Antibody design against Immunity protein 53

This site on Immunity protein 53, from Mycobacteriales, mixes acidic side chains with aromatic and aliphatic ones across strands and loops. An antibody Fv must cover the nonpolar surface while finding partners or water for the nearby carboxylates. All structures and changes in binding here come from computation, not measurement.

Target sequence, possibly a single domain: MSDDTEVLSTDARLRGHVFYVDGDWFFDVDWVRPDGTRDTDINSYEYGLIDPGPDPRLSGMRIVERIISEFDEKYRDLPYGSPRP

Starting Fv: VH: EVQLQESGPSLVKPSQTLSLTCSVTGDSDKEYFLSWIRKFPGNKLEYMGYIRDDGRTHYHPSLKSRISITRDTSKNQYYLQLNSVTTEDTATYYCASGPLRVWGAGTTVTVSS VL: DIVLTQSPATLSVTPGDSVSLSCRASQSELQFPHWYQQKSHESPRLLIKYYYETLSGIPSRFSGSGSGTDFTLSINSVETEDFGMYFCQQVFFRDHTFGGGTKLEIK

The predicted pose of the binder on its target:
């Protein structure tokens, strides 16, 4: 199962997506390198387990959208690589 | 179907490094989110940290200076290393899969002179 | 810093009683607590995900509820096999914490 749906912060420094590992759905919000790729050499801004409900992919995307919106509204000035406050 | 088993010393002296192994069987070719948890005397649980399927780690802030979680994907083994132990590190240590659905049996480690 | 406070610390009951175990979070978050049972000489077992979802194979006498910062694990008609420790846990991976636990013991 491929997850091609992504959410970007307004400044394109965060990229959120959902993914499936070994029976569980997760969300991930990563910092983005200047070349546009997710930076997996540093910790995610945030990530976590998704409630398995009837549509875990959609539930996860809503969580990602909420986190990204919060960043855009409150935390745009955070240094690159900062954890979610 | 996944099975987890901790192994390592049952006795470690203060100031030494505690090293434990978690062996995963039943799905030998899969990458796992793997967590380490410990239970202190008095029935308190502490989530120590995890290693993600992409190799990234996260550690409890109180342990961050002393803890290391690593893996060898070719052996399907995960490792906990805790430096500079004291008697307060005496606990039963568990490894567990991702959302803590499957737990190992636990291994009791005593830190004592 | 999210703190999970479980109460009571010990709950002494007779088999057949119905009980409620409390888990209170110091702040409201996006994530919801899981509940674990640990019987003597066993590893913890996940009972309930996301404060309310009972896993397959868990007896129907267990249920979870709550909202905001206050969450409850209920056991209808406690059986002798239910005695042991119960823990709640916050599931966001960055701020992983367990509550202090509630010991359910025979009166």
């Amino acid at each position: 199962m491929s997850d091609d749906t992504e959410v970007l912060s307004t400044d394109a420094r965060l990229r959120g997506h959902v993914f499936y590992v070994d029976g569980d759905w997760f969300f991930d919000v990563d910092w983005v390198r200047p070349d546009g790729t997710r930076d997996t050499d540093i910790n995610s801004y945030e990530y976590g387990l998704i409630d398995p409900g009837p549509d875990p992919r959609l539930s996860g995307m809503r969580i990602v959208e909420r986190i990204i919106s919060e960043f855009d509204e409150k935390y745009r000035d955070l240094p690159y690589g900062s954890p979610r406050p | 179907e996944v099975q987890l088993q901790e192994s390592g010393p049952s006795l470690v002296k203060p100031s030494q490094t505690l090293s434990l192994t978690c062996s995963v069987t039943g799905d030998s070719d899969k990458e796992y989110f793997l967590s380490w948890i410990r239970k202190f005397p008095g029935n308190k649980l502490e989530y120590m940290g995890y290693i993600r399927d992409d190799g990234r780690t996260h550690y409890h802030p109180s342990l961050k200076s002393r803890i290391s979680i690593t893996r060898d994907t070719s052996k399907n083994q995960y490792y906990l290393q805790l430096n500079s132990v004291t008697t307060e590190d005496t606990a039963t240590y568990y490894c567990a899969s991702g959302p803590l659905r499957v737990w190992g049996a636990g291994t009791t480690v005593t830190v004592s002179s | 810093d999210i703190v999970l406070t479980q109460s009571p610390a010990t709950l002494s009951v007779t088999p057949g009683d119905s009980v409620s175990l409390s888990c209170r979070a110091s702040q409201s978050e996006l994530q919801f607590p899981h509940w674990y049972q640990q019987k003597s000489h066993e590893s913890p077992r996940l009972l309930i995900k996301y404060y309310y979802e009972t896993l397959s194979g868990i007896p129907s006498r267990f249920s979870g509820s709550g909202s905001g910062t206050d969450f409850t694990l209920s056991i209808n008609s406690v059986e002798t096999e239910d005695f042991g420790m119960y823990f709640c846990q916050q599931v966001f991976f960055r701020d992983h914490t367990f509550g202090g636990g509630t010991k359910l013991e025979i009166k």

Numbering is sequential along each chain. Antibody residues are labelled heavy-chain or light-chain, and all others belong to the target. Each step is built on and compared with the current lead, initially the starting Fv.

Step 1 mutates heavy-chain Tyr32 to Arg and light-chain Phe93 to Leu, and predicted affinity falls. In CDR-H1, the arginine only grazes Val21 and Asp22, forming no salt bridge. In CDR-L3, the phenylalanine rests on Tyr47 and Gly48, whereas leucine hardly reaches Tyr47. Lost packing may be responsible, but neither mutation is tested alone.

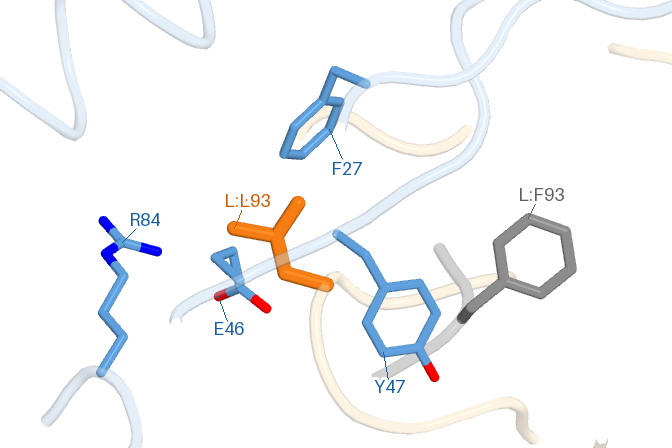
Light-chain Phe93 to Leu near target Phe27, Glu46 and Tyr47, with the old binder overlaid on the new pose, the old side chain gray, the new orange and the target blue. Each close-up shows one of several predicted models, with close polar atoms joined by dashes; the text follows the consensus of the predictions, so the two can differ.

Step 2 changes light-chain Phe92 to Ser, and predicted binding is reduced. The CDR-L3 ring lies against Phe27 in the lead. The mutant cannot be placed reliably on the target, so any structural explanation is uncertain.

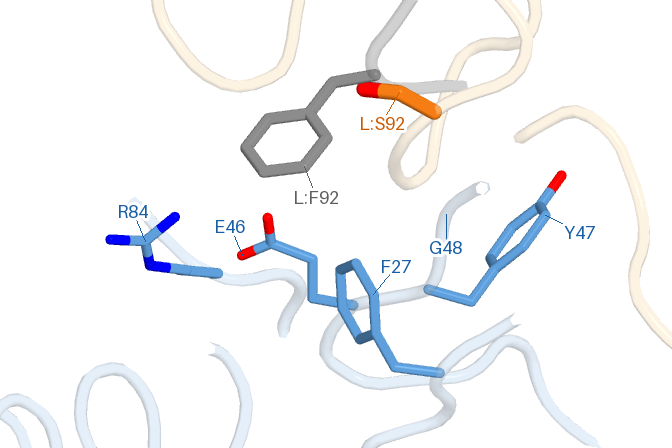
Light-chain Phe92 to Ser, with target Phe27, Tyr47 and Gly48.

In step 3, light-chain Tyr50 to Arg weakens the modelled interaction. This CDR-L2 tyrosine covers Leu49, Asp51 and Pro52. Arginine contacts only Asp51, forming a salt bridge, while light-chain Tyr52 loses its hydrogen bond to that residue. The ion pair apparently cannot repay the lost nonpolar contact. The starting Fv remains the lead.

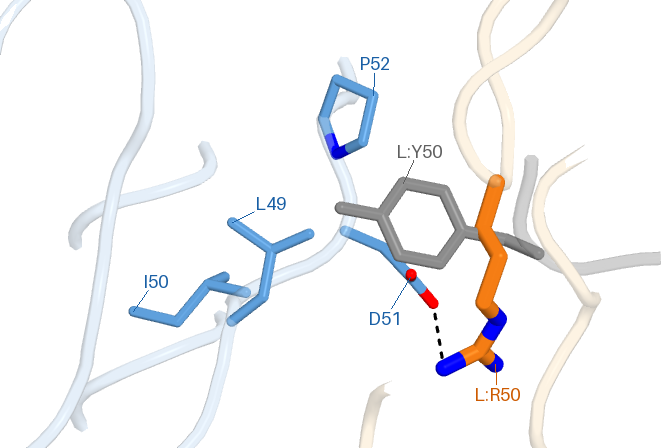
Light-chain Tyr50 to Arg, with target Leu49, Asp51 and Pro52.

Step 4 combines heavy-chain Phe33 to Leu with light-chain Tyr50 to Trp, and predicted affinity rises sharply. The CDR-H1 leucine only brushes Phe26 and Tyr47, where phenylalanine packed. Tryptophan keeps the tyrosine's contacts and adds Ile50, and light-chain Arg94 gains a backbone-to-backbone hydrogen bond with Tyr47. The broader ring plausibly helps, though this step cannot divide the credit. Both mutations enter the current lead.

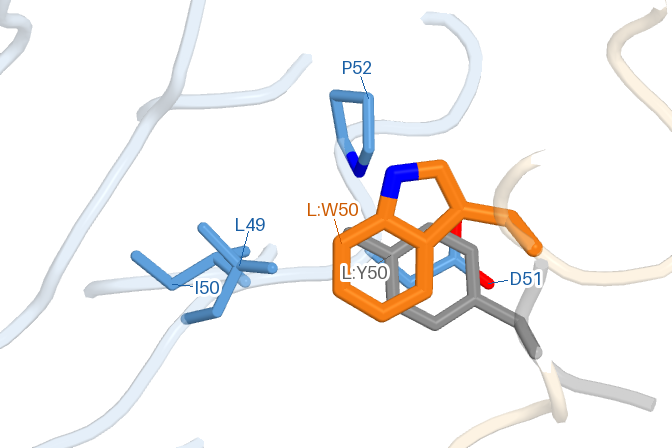
Light-chain Tyr50 to Trp, with target Leu49, Ile50, Asp51 and Pro52.

Step 5 pairs heavy-chain Arg52 to Tyr with light-chain Phe32 to Val, and the modelled interaction gets much weaker. The CDR-H2 arginine forms a salt bridge with Asp28, hydrogen-bonds to Ser44 and packs against Tyr47; tyrosine trades all this for contact with Phe19. In CDR-L1, valine loses the phenylalanine's contact with Asp51. The newly gained backbone bond to Tyr47 also disappears. Either mutation could be responsible.

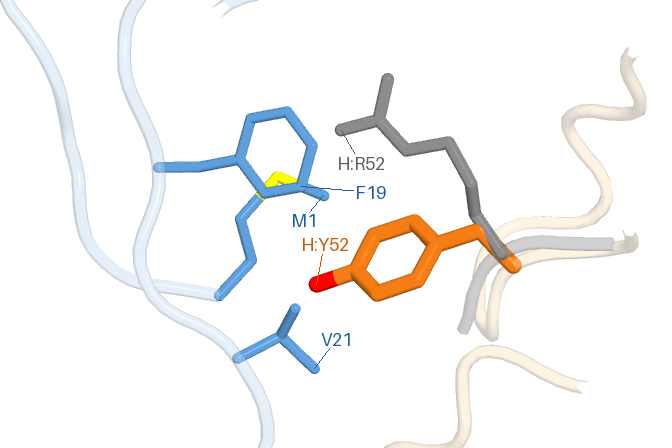
Heavy-chain Arg52 to Tyr near target Phe19 and Val21, with the old binder overlaid on the new pose.

In step 6, heavy-chain Pro99 to Ile is predicted to be advantageous. The CDR-H3 proline touches Asp24 and Leu49, and isoleucine keeps only Leu49. Salt bridges from heavy-chain Arg56 to Asp28 and heavy-chain Arg101 to Asp24 also vanish, so the contacts do not explain the gain. A branched aliphatic side chain may simply fit Leu49 better. The mutation joins the lead.

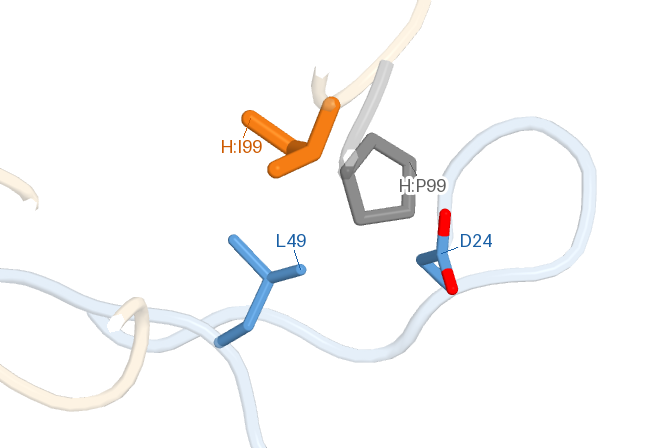
Heavy-chain Pro99 to Ile, with target Asp24 and Leu49.

Step 7 reverts light-chain Trp50 to Tyr, and predicted affinity falls. Tryptophan spans Leu49 through Pro52, while tyrosine here scarcely touches Asp51. This isolates a benefit from the tryptophan, probably through its larger surface, and it stays.

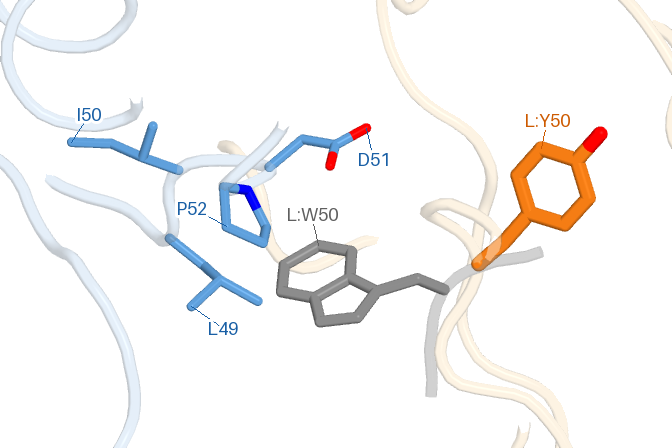
Light-chain Trp50 to Tyr, with target Leu49, Ile50, Asp51 and Pro52.

Step 8 makes heavy-chain Arg52 to Tyr alone, and predicted binding is greatly reduced. In the current lead, arginine lies against Phe19 and pairs with Asp28. The mutant yields no trustworthy pose, but losing that charge pair is a reasonable explanation. This mutation could by itself account for step 5.

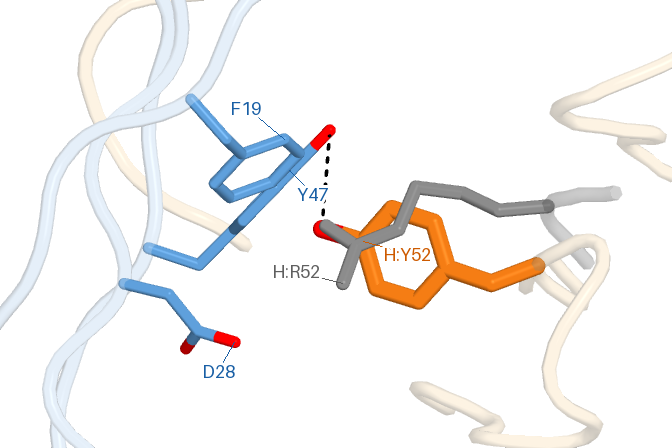
Heavy-chain Arg52 to Tyr, with target Phe19, Asp28 and Tyr47.

In step 9, heavy-chain Ile99 to Leu is predicted to be tolerated, with little change. Leucine keeps Leu49 and adds Asp24 and Phe26, and heavy-chain Arg101 regains its salt bridge to Asp24. The extra contacts bring no evident benefit, suggesting that either branched shape serves. The lead keeps isoleucine.

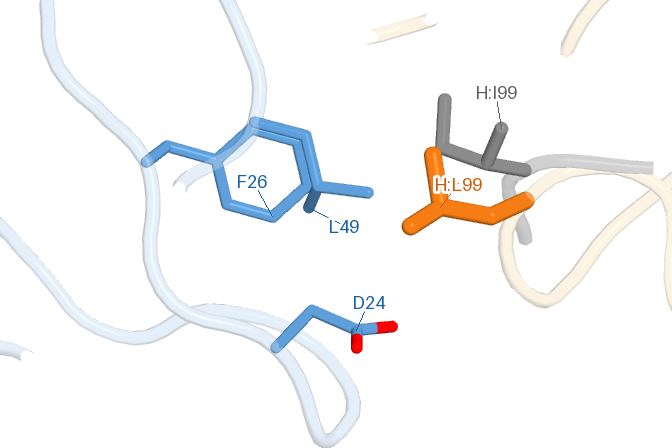
Heavy-chain Ile99 to Leu, with target Asp24, Phe26 and Leu49.

Step 10 changes heavy-chain Thr57 to His, and predicted affinity falls steeply. The CDR-H2 threonine just skims Asn43, whereas histidine presses on Asp41. Heavy-chain Arg56 comes near the like-charged Arg38, and light-chain Arg94 loses packing on Glu46. The ring may disturb the fit, though these shifts do not clearly explain so large a loss.

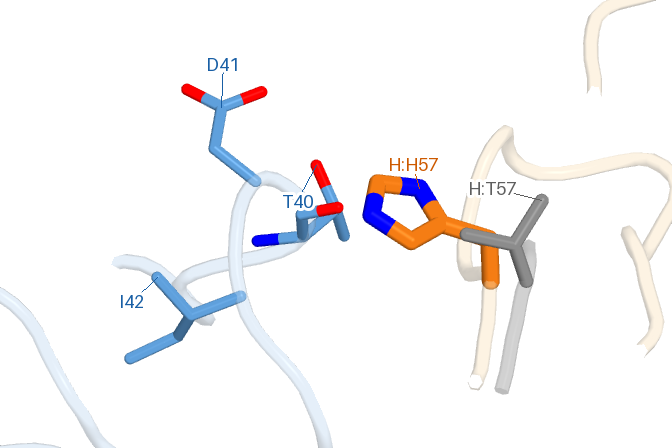
Heavy-chain Thr57 to His, with target Thr40, Asp41 and Ile42.

Step 11 combines light-chain Gln31 to Ser with light-chain Trp50 to Tyr, and is predicted to be severely damaging. The CDR-L1 glutamine lies against Ile50 and Asp51, but serine makes no lasting contact. Tyrosine hydrogen-bonds to Asp24 and keeps Leu49 and Pro52, leaving neither position on Ile50 or Asp51. The backbone bond from light-chain Arg94 to Tyr47 also goes. Since the loss exceeds that in step 7, the glutamine probably contributes.

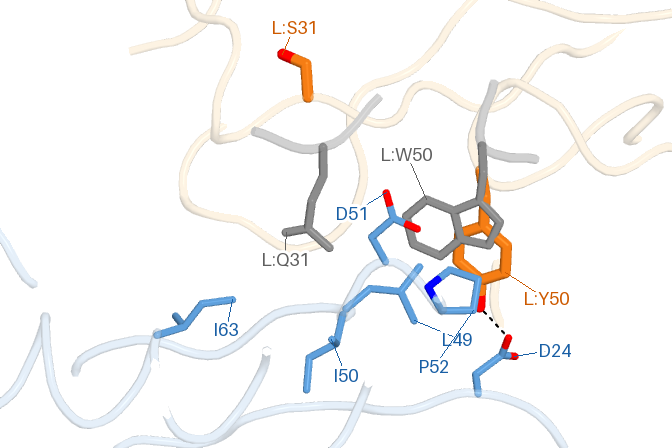
Light-chain Trp50 to Tyr and Gln31 to Ser, with target Asp24 and Leu49 through Pro52.

With light-chain His96 to Phe in step 12, predicted binding is improved. The CDR-L3 histidine contacts only Tyr47, while phenylalanine extends over Gly48 and Leu49 too. A nonpolar ring likely suits this stretch of strand better than a polar imidazole. Heavy-chain Leu33 also gains packing and a backbone hydrogen bond with Asp22. This design becomes the current lead.

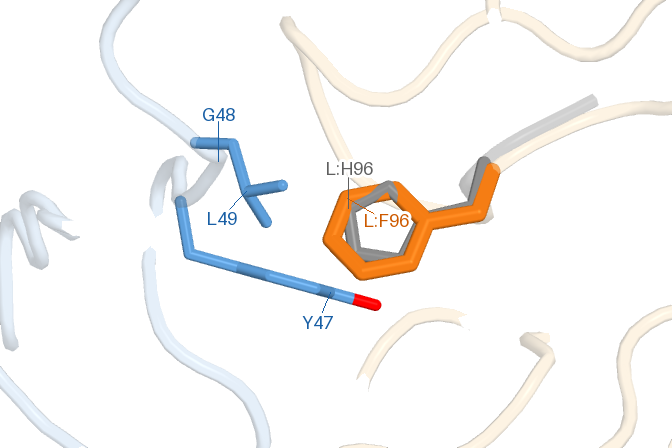
Light-chain His96 to Phe, with target Tyr47, Gly48 and Leu49.

Step 13 mutates heavy-chain Leu33 to Tyr and heavy-chain Thr57 to Asp, and the modelled interaction gets weaker. Tyrosine keeps Phe26, reaches Val21 and hydrogen-bonds to Asp24, but gives up the leucine's contacts with Asp22. Heavy-chain Arg101 also releases Asp22, and light-chain Phe96 leaves Leu49. Aspartate, like threonine, makes only glancing contact. The bulkier ring may displace its neighbours, or the added charge may be unwelcome on an acidic surface.

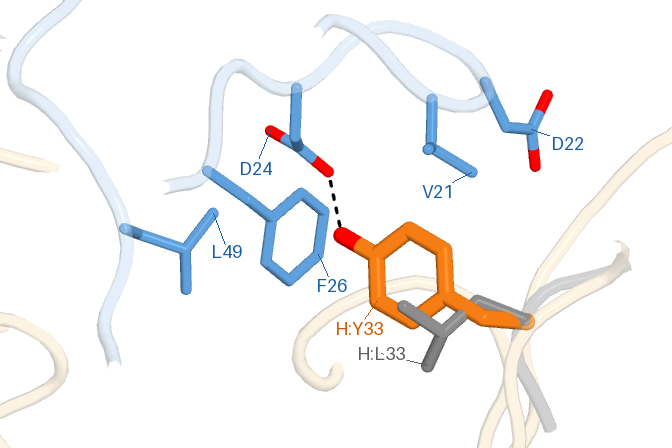
Heavy-chain Leu33 to Tyr, with target Val21, Asp22, Asp24 and Phe26.

Step 14 makes light-chain Val91 to Leu and light-chain Arg94 to Ser, both in CDR-L3, and predicted affinity falls. Leucine preserves the valine's packing and backbone hydrogen bond with Leu49. Serine still hydrogen-bonds to Glu46 and Tyr47, but loses the arginine's salt bridge to Glu46 and its reach to Pro83 and the Arg84 backbone. That makes serine the likelier cause, although it is not isolated.

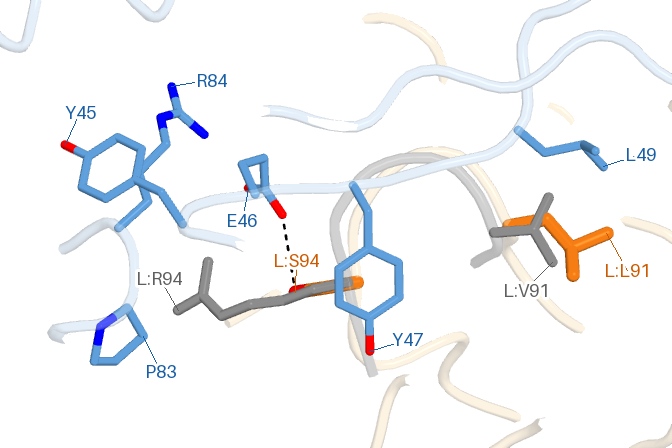
Light-chain Arg94 to Ser and Val91 to Leu, with target Glu46, Tyr47, Leu49, Pro83 and Arg84.

In step 15, light-chain Phe92 to Glu leaves predicted binding essentially unchanged. Both side chains only graze Phe27 and Tyr47 through Leu49, so the ring seems dispensable in this lead. Serine's loss in step 2 may reflect its shortness or the earlier background, where this position packed on Phe27. Phenylalanine is retained.

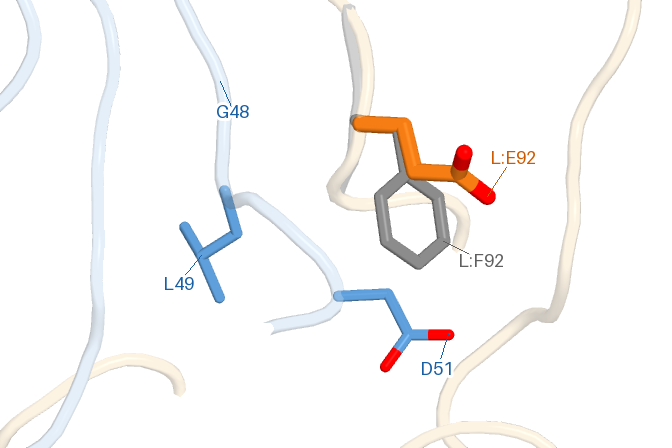
Light-chain Phe92 to Glu, with target Gly48, Leu49 and Asp51.

The best design is the lead from step 12, carrying heavy-chain Phe33 to Leu and Pro99 to Ile, and light-chain Tyr50 to Trp and His96 to Phe. Its modelled interface is confident, and its predicted binding is far stronger than at the start.

Final Fv: VH: EVQLQESGPSLVKPSQTLSLTCSVTGDSDKEYLLSWIRKFPGNKLEYMGYIRDDGRTHYHPSLKSRISITRDTSKNQYYLQLNSVTTEDTATYYCASGILRVWGAGTTVTVSS VL: DIVLTQSPATLSVTPGDSVSLSCRASQSELQFPHWYQQKSHESPRLLIKWYYETLSGIPSRFSGSGSGTDFTLSINSVETEDFGMYFCQQVFFRDFTFGGGTKLEIK

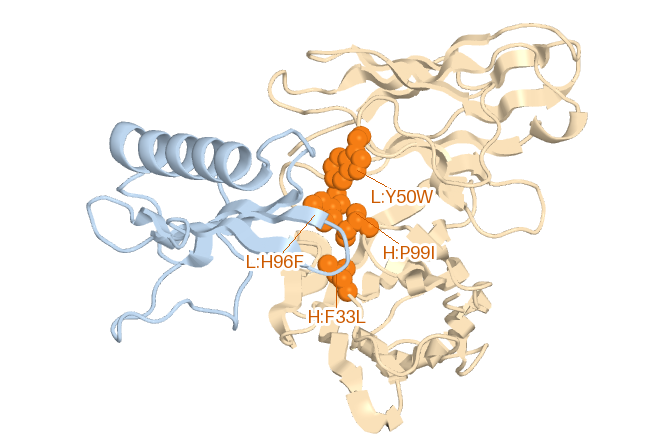
The final complex, with the target pale blue, the binder pale orange and side chains that differ from the start as orange spheres.

The predictions favor broad nonpolar coverage of the target from Tyr47 to Pro52: tryptophan at light-chain 50, phenylalanine at light-chain 96, and isoleucine or leucine at heavy-chain 99. All three contact Leu49, which also hydrogen-bonds to the backbone of light-chain Val91. Around this patch, they favor arginine at heavy-chain 52 to pair with Asp28. Evidence from paired mutations more tentatively supports arginine at light-chain 94 for Glu46, glutamine at light-chain 31, phenylalanine at light-chain 93 and leucine at heavy-chain 33.

The predictions argue against a smaller ring or arginine at light-chain 50, tyrosine at heavy-chain 52, histidine at heavy-chain 57 and, less certainly, serine at light-chain 92. Although the site is acidic, a new salt bridge is not expected to make up for lost packing on the central patch.